# Designing a minibinder for a PilZ domain-containing protein

The binder covers a surface of strands and loops on a PilZ domain-containing protein from Nitrospirota. Hydrophobic side chains form a patch there, bordered by arginines and glutamates.

Target sequence: MRHLHCPTCGTPFVRVTAQEGTMERLLNRVNVFPFRCQLCTARFHAFWTGSPNGTQAVDRRQYKRLPTSLRAQLLADNAVRTNNRVTDISMAGCTLEGATALPRGTFLELRITPVSDEEEIKVDTAMICSLRPDSTGVRFLEFHANEKQRLSRLVLSLLVGQSVHPNPYS

Starting binder, 84 residues: MKFRKGSLPGSRRYFFDPDLGEFTREAEPVRIRDRKKALRYFKEIVQRLFEKYDDLDVEAAARKVRRNGKLEMVYEFRIEALEN

In silico complex, binder last:
């Protein structure tokens, strides 16, 4: 089975995304679909003859959520507000275990501790986007210099780990 | 209008147009050069929309663009919803 590769970074970890606007809906008629690179976050169009989403679960996010168990610190005004376990992560955001007192739409800094002895990965601007009794959803908006590349290496390691699982193409 | 997460491929996407105060099929990203203004503007819109809607997606990027021979940062924001 043939893999589509990101034209920017060359990785095969790409995911079909929904059409935006009339032009992309017309491109669908000639089997040109929009894709999102799961590592460099580029959005691109490519010809593809398979059914990109025919067998996927109901979750049609642009980024696949990757299970993990990391620590993250949420900071406001240069002060640590909370510490939480990260239960899943992608290049676009993560889920934190536990509720937070901070409302949706709160902007904060996030520091993600990798499993190794490496320095924290610094997200300059993140936003709380969902609240549940036992979890908090966070979206990454802006990265400190070079931190996006550091996050991509972490995400790549998780993607490679999952490629031995039953559905590597979702 | 109700929106949901995880719609099937080909579901209609709508984007919030702050000038109209409603979701449309053709709204452009909001582009702001000043970081503090960009974050304040986006926060105000997102907080208002989260009061009315549960399942919105946010696309944001900071990009360097060349203007008058200098590299400058431009902050782009787009708030997306999928049709039920």
């Amino acid at each position: 089975m043939r893999h589509l590769h990101c034209p920017t970074c060359g990785t095969p970890f790409v995911r079909v995304t929904a059409q935006e606007g009339t032009m992309e809906r017309l491109l669908n008629r000639v089997n040109v679909f929009p894709f999102r690179c799961q590592l460099c976050t580029a959005r691109f169009h490519a010809f593809w003859t398979g059914s990109p989403n025919g067998t996927q679960a109901v979750d049609r996010r642009q980024y696949k959520r990757l299970p993990t168990s990391l620590r993250a610190q949420l900071l406001a005004d240069n002060a640590v507000r909370t510490n939480n376990r990260v239960t899943d992560i992608s290049m676009a955001g993560c889920t934190l275990e536990g509720a937070t007192a901070l409302p949706r739409g709160t902007f904060l800094e996030l520091r993600i501790t990798p499993v190794s002895d490496e320095e924290e990965i610094k997200v300059d601007t993140a936003m709380i986007c969902s609240l549940r009794p036992d979890s908090t959803g966070v979206r990454f908006l802006e990265f400190h210099a070079n931190e996006k590349q550091r996050l991509s290496r972490l995400v790549l390691s998780l993607l490679v780990g999952q490629s031995v699982h039953p559905n590597p193409y979702s | 209008m109700k929106f949901r997460k995880g719609s099937l491929p080909g579901s209609r996407r709508y984007f919030f147009d702050p000038d109209l105060g409603e979701f449309t099929r053709e709204a452009e990203p909001v582009r702001i050069r000043d970081r503090k203004k960009a974050l304040r503007y986006f926060k105000e819109i997102v907080q208002r929309l989260f009061e009315k809607y549960d399942d919105l997606d946010v696309e944001a990027a900071a990009r360097k663009v060349r203007r008058n021979g200098k590299l400058e940062m431009v902050y782009e924001f787009r708030i997306e919803a999928l049709e039920n």

All structures and binding effects here are computed estimates that await experimental confirmation. Each variant is compared with the parent sequence, meaning the best design so far. Residues belong to the binder unless marked as the target's.

## Helix 1 and strand 4

Q: How would Phe50Asp with Asp57Ser change the interaction with the target?

A: It is predicted to weaken. In the parent sequence, Phe50 rests against target Arg104, Gly105, Met127 and Cys129, while Asp57 forms a salt bridge with target Arg139. The variant cannot be placed reliably. Either losing the ring or losing the charge pair could be responsible.

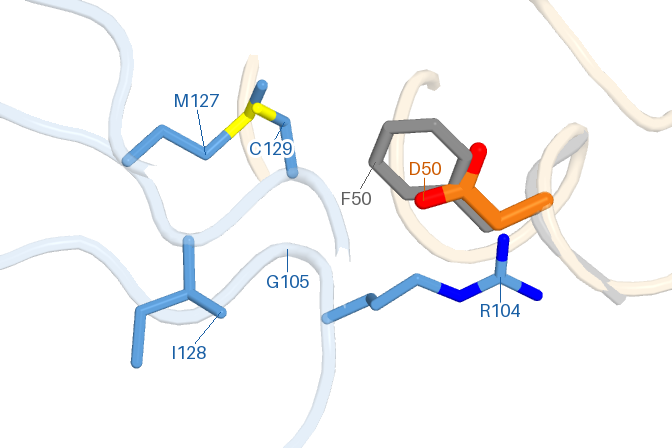
Phe50Asp is overlaid on the parent pose near target Arg104, Met127 and Cys129, with the old side chain gray, the new one orange and target residues blue. Throughout, dashed lines are the polar contacts of just the one model drawn; some don't hold up in repeat predictions, and the text doesn't count them.

## Loops and flanking strands

Q: Do Glu26Tyr, Glu28Leu and Ile79Val strengthen the binder's modelled hold?

A: No, predicted binding stays roughly where it was. Neither the loop positions nor position 79 in strand 5 touches the target steadily, before or after, although the binder shifts.

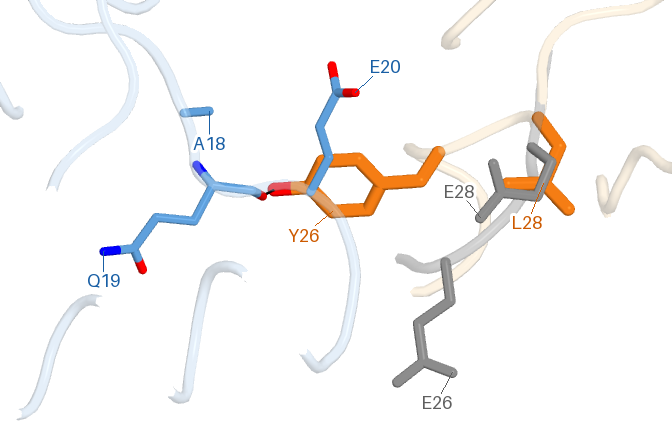
Glu26Tyr and Glu28Leu appear with target Ala18, Gln19 and Glu20, the old binder overlaid on the new pose.

Q: What's the binding outcome of Arg13Tyr?

A: No meaningful shift is predicted. Arg13, in strand 1, lies against target Ala18 and Glu20. The variant's placement is uncertain, so the tyrosine's contacts are unknown.

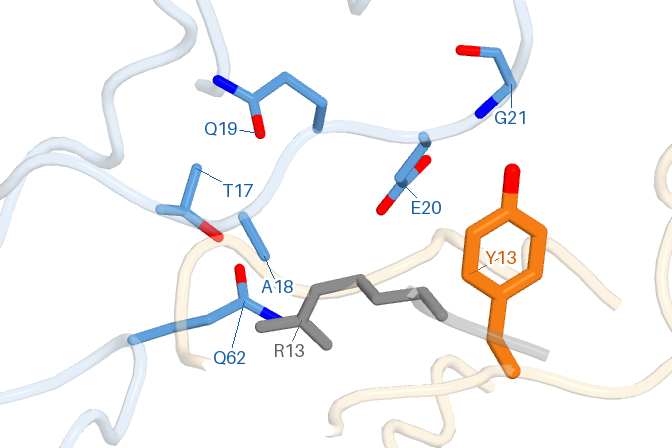
Arg13Tyr is overlaid on the parent pose near target Ala18 and Glu20.

Q: What is the expected effect of Arg13Val on binding?

A: Essentially none is expected, and the placement is again uncertain. With arginine, tyrosine and valine faring alike, the arginine's contacts appear dispensable.

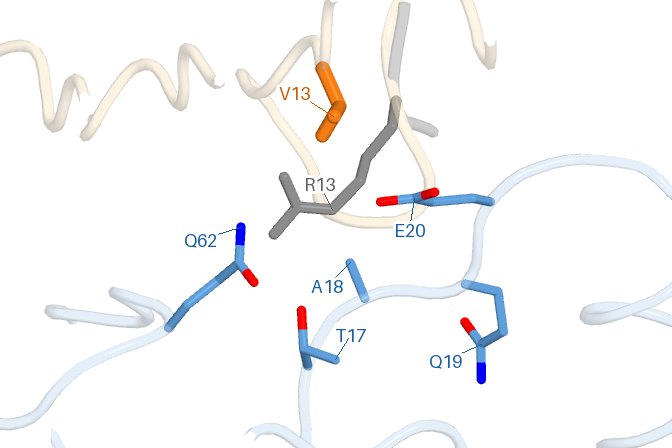
Arg13Val is overlaid on the parent pose near target Ala18, Gln19 and Glu20.

## The middle of helix 1 and outlying loops

Q: Lys43Gln would impair recognition of the target. True?

A: Not true; predicted recognition improves greatly, and this becomes the parent sequence. Lys43 simply leans on target Phe107. Glutamine also reaches target Thr106 and hydrogen-bonds to the backbone of target Phe107. The binder shifts, and Gln47 gains a hydrogen bond to target Thr106. A neutral amide, able to donate and accept hydrogen bonds, probably suits this strand better than a charged amine.

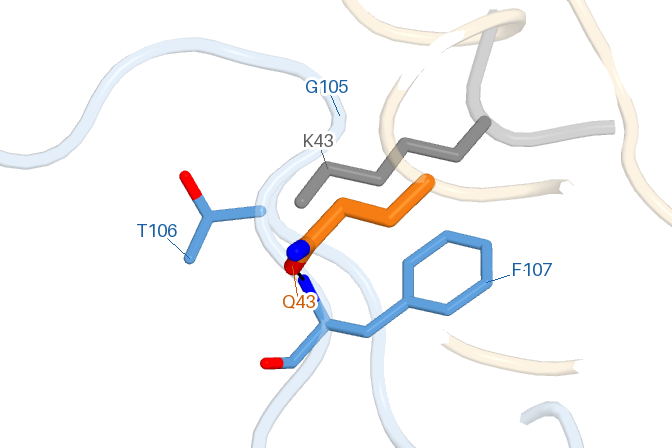
Lys43Gln is shown beside target Gly105, Thr106 and Phe107.

Q: How would Leu8Gly, Asp19Glu and Gln43Lys change the interaction?

A: They are predicted to weaken it sharply. Loop positions 8 and 19 make no lasting contact in either form, while the hydrogen bonds from Gln43 and Gln47 disappear. The return to lysine is the likely cause, since it undoes the preceding edit.

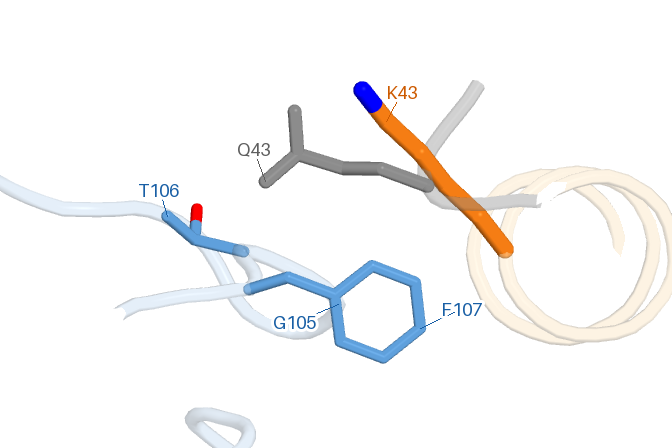
Gln43Lys is shown beside target Gly105, Thr106 and Phe107.

Q: Does Leu8Gly alone strengthen the modelled hold?

A: No, predicted binding is about the same. Neither residue engages the target steadily, which supports blaming position 43 for the previous loss.

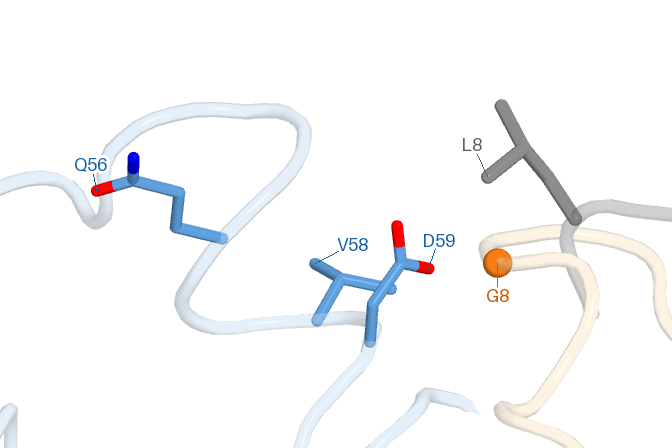
Leu8Gly appears with target Gln56, Val58 and Asp59.

## The hydrophobic patch and its rim

Q: What's the binding outcome of Ala60Tyr?

A: A predicted improvement, which is carried forward. Alanine in strand 4 touches only target Leu141. Tyrosine keeps that contact and extends to target Glu142, forming a hydrogen bond. A ring with a polar tip plausibly suits this boundary between oily and charged surface.

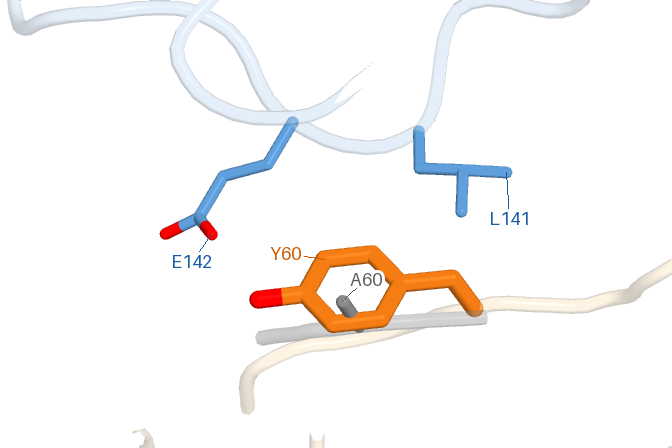
Ala60Tyr is shown beside target Leu141 and Glu142.

Q: What is the expected effect of Lys5Gln, Phe42Arg and Phe50Asp?

A: They are expected to diminish binding greatly. In the parent sequence, loop residue Lys5 has no steady partner, Phe42 meets target Phe107, and Phe50 covers target Met127 and Cys129. No dependable structure emerges for the variant. Putting charges against hydrophobic surface is a likely cause, though no edit is isolated.

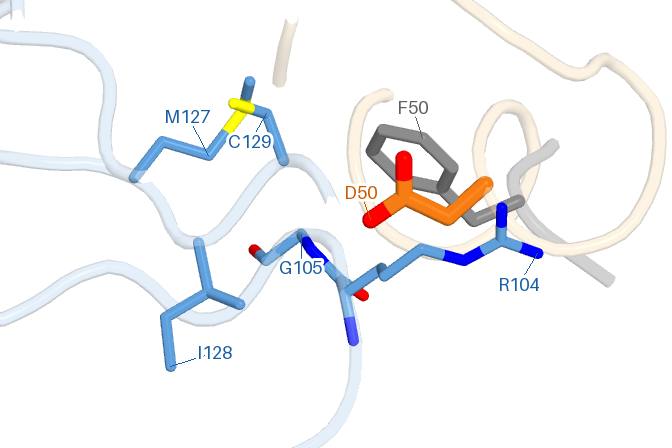
Phe50Asp is overlaid on the parent pose near target Arg104, Met127 and Cys129.

Q: Phe42Tyr with Asp54Pro would impair recognition. True?

A: True, predicted recognition suffers. Tyrosine preserves the contact with target Phe107. Proline at loop position 54 keeps a backbone hydrogen bond to target Arg104 but loses the salt bridge to it. The added hydroxyl, the lost charge or a stiffer loop could each contribute.

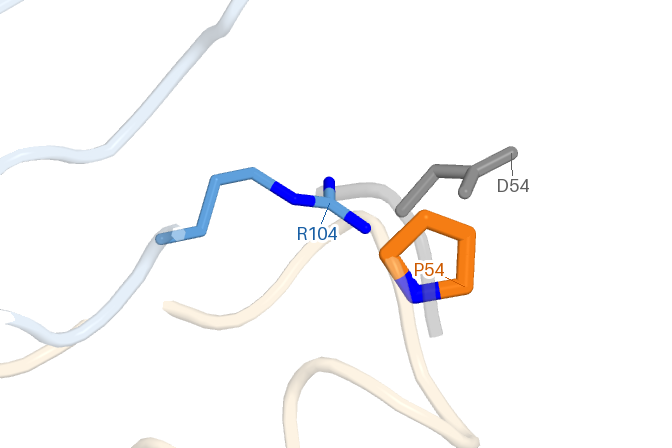
Asp54Pro is shown beside target Arg104.

Q: How would Phe42Leu with Glu80Phe change the interaction?

A: It is predicted to strengthen, and both edits join the parent sequence. Leucine still meets target Phe107, while position 80 in strand 5, previously without a steady partner, just grazes target Gln62. Elsewhere, Glu26 gains contacts with target Gly21 and Thr22, and Gln43 loses its hydrogen bond to target Phe107. These mixed changes do not clearly explain the gain.

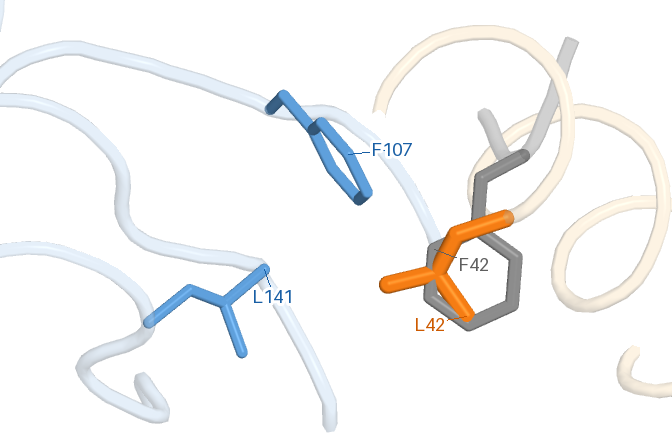
Phe42Leu appears with target Phe107 and Leu141.

Q: Does Leu39Tyr strengthen the modelled hold?

A: No, predicted binding gets weaker. Leu39, in helix 1, sits against target Phe107 and Thr125. Tyrosine keeps both contacts and adds hydrogen bonds to target Thr125 and Glu142, so the contacts do not explain the loss. Extra bulk, or the cost of stripping water from polar groups, may outweigh the new bonds.

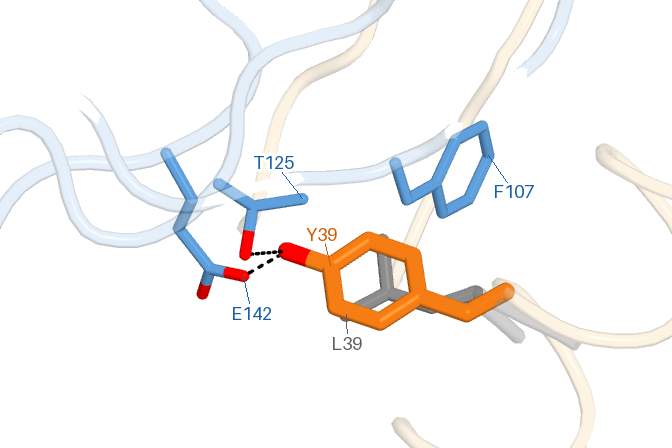
Leu39Tyr is shown beside target Phe107, Thr125 and Glu142.

## Loops at the polar edges

Q: What's the binding outcome of Glu26Asn?

A: No meaningful shift is computed. Glu26 touches target Gly21 and hydrogen-bonds to target Thr22, whereas the shorter asparagine holds neither. These contacts apparently add little.

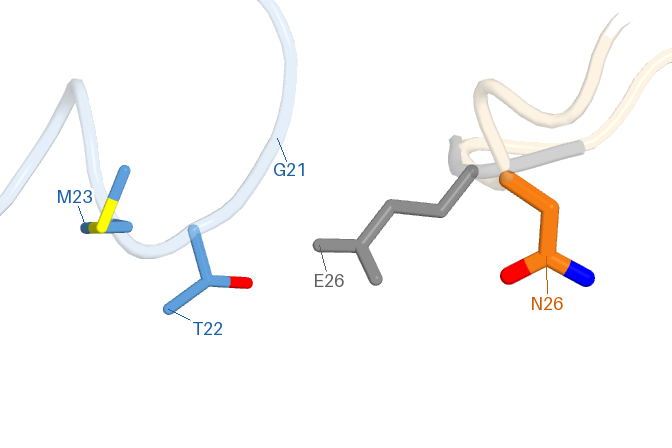
Glu26Asn appears with target Gly21, Thr22 and Met23.

Q: What is the expected effect of Ser11Gln with Asp54Asn?

A: Little or none is expected. Position 11 trades contact with target Arg60 for a backbone-to-backbone hydrogen bond with target Gln19. At position 54, a hydrogen bond replaces the salt bridge to target Arg104, suggesting that the charge is not essential, unless other changes compensate.

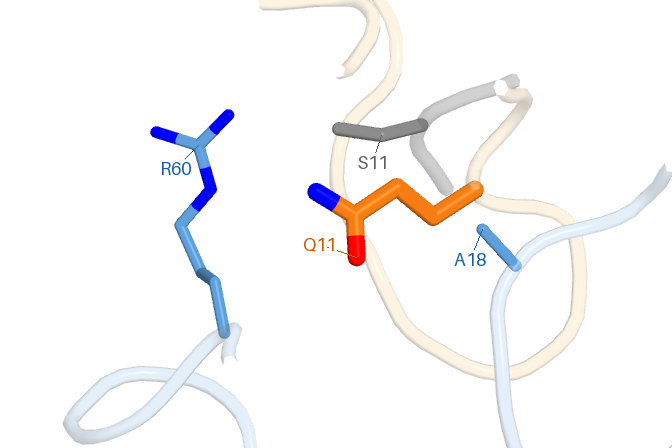
Ser11Gln appears with target Ala18 and Arg60.

Q: Leu8Gly, Pro9Ser and Arg25Asp together would impair recognition. True?

A: Not true; predicted recognition improves, and all three are kept. Binder Arg25 sits near target Arg25, and aspartate turns that pairing of like charges into a salt bridge. Gly8 loses a faint contact with target Arg60, while Ser9 newly brushes target Gln19 and Phe33. Charge reversal is a plausible explanation, but it is not tested alone.

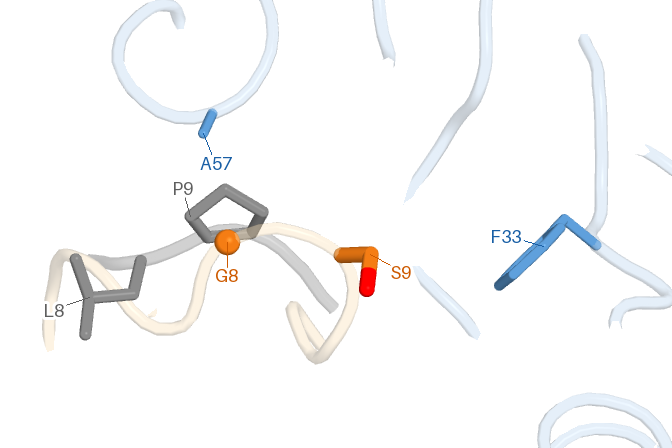
Leu8Gly and Pro9Ser appear with target Phe33 and Ala57, the old binder overlaid on the new pose.

## The whole interface

This last variant is the best overall, with far better predicted binding than the start and a confidently modelled interface. It carries Leu8Gly, Pro9Ser, Arg25Asp, Phe42Leu, Lys43Gln, Ala60Tyr and Glu80Phe.

Final binder: MKFRKGSGSGSRRYFFDPDLGEFTDEAEPVRIRDRKKALRYLQEIVQRLFEKYDDLDVEYAARKVRRNGKLEMVYEFRIFALEN

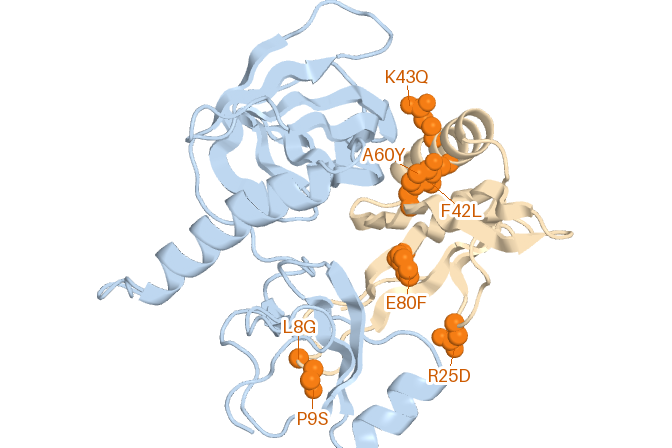
The final complex shows the target in pale blue and the binder in pale orange, with side chains that differ from the start as orange spheres.

The predictions favor a hydrophobic face on helix 1, with Leu39 and Leu42 against target Phe107, and Val46 and Phe50 against target Met127. The clearest single gains come from hydrogen-bonding side chains beside that patch: glutamine at 43, near the target's backbone, and tyrosine at 60, over target Leu141 and Glu142.

Around the rim, the favored design pairs opposite charges: Asp25, Asp57 and Glu59 meet target Arg25, Arg139 and Arg36 respectively, and Arg35 meets target Glu142. Positions 8, 13 and 26 appear tolerant.

The predictions argue against lysine at 43 and tyrosine at 39. On the weaker evidence of combined edits, they also disfavor aspartate at 50, arginine or tyrosine at 42, proline at 54 and serine at 57.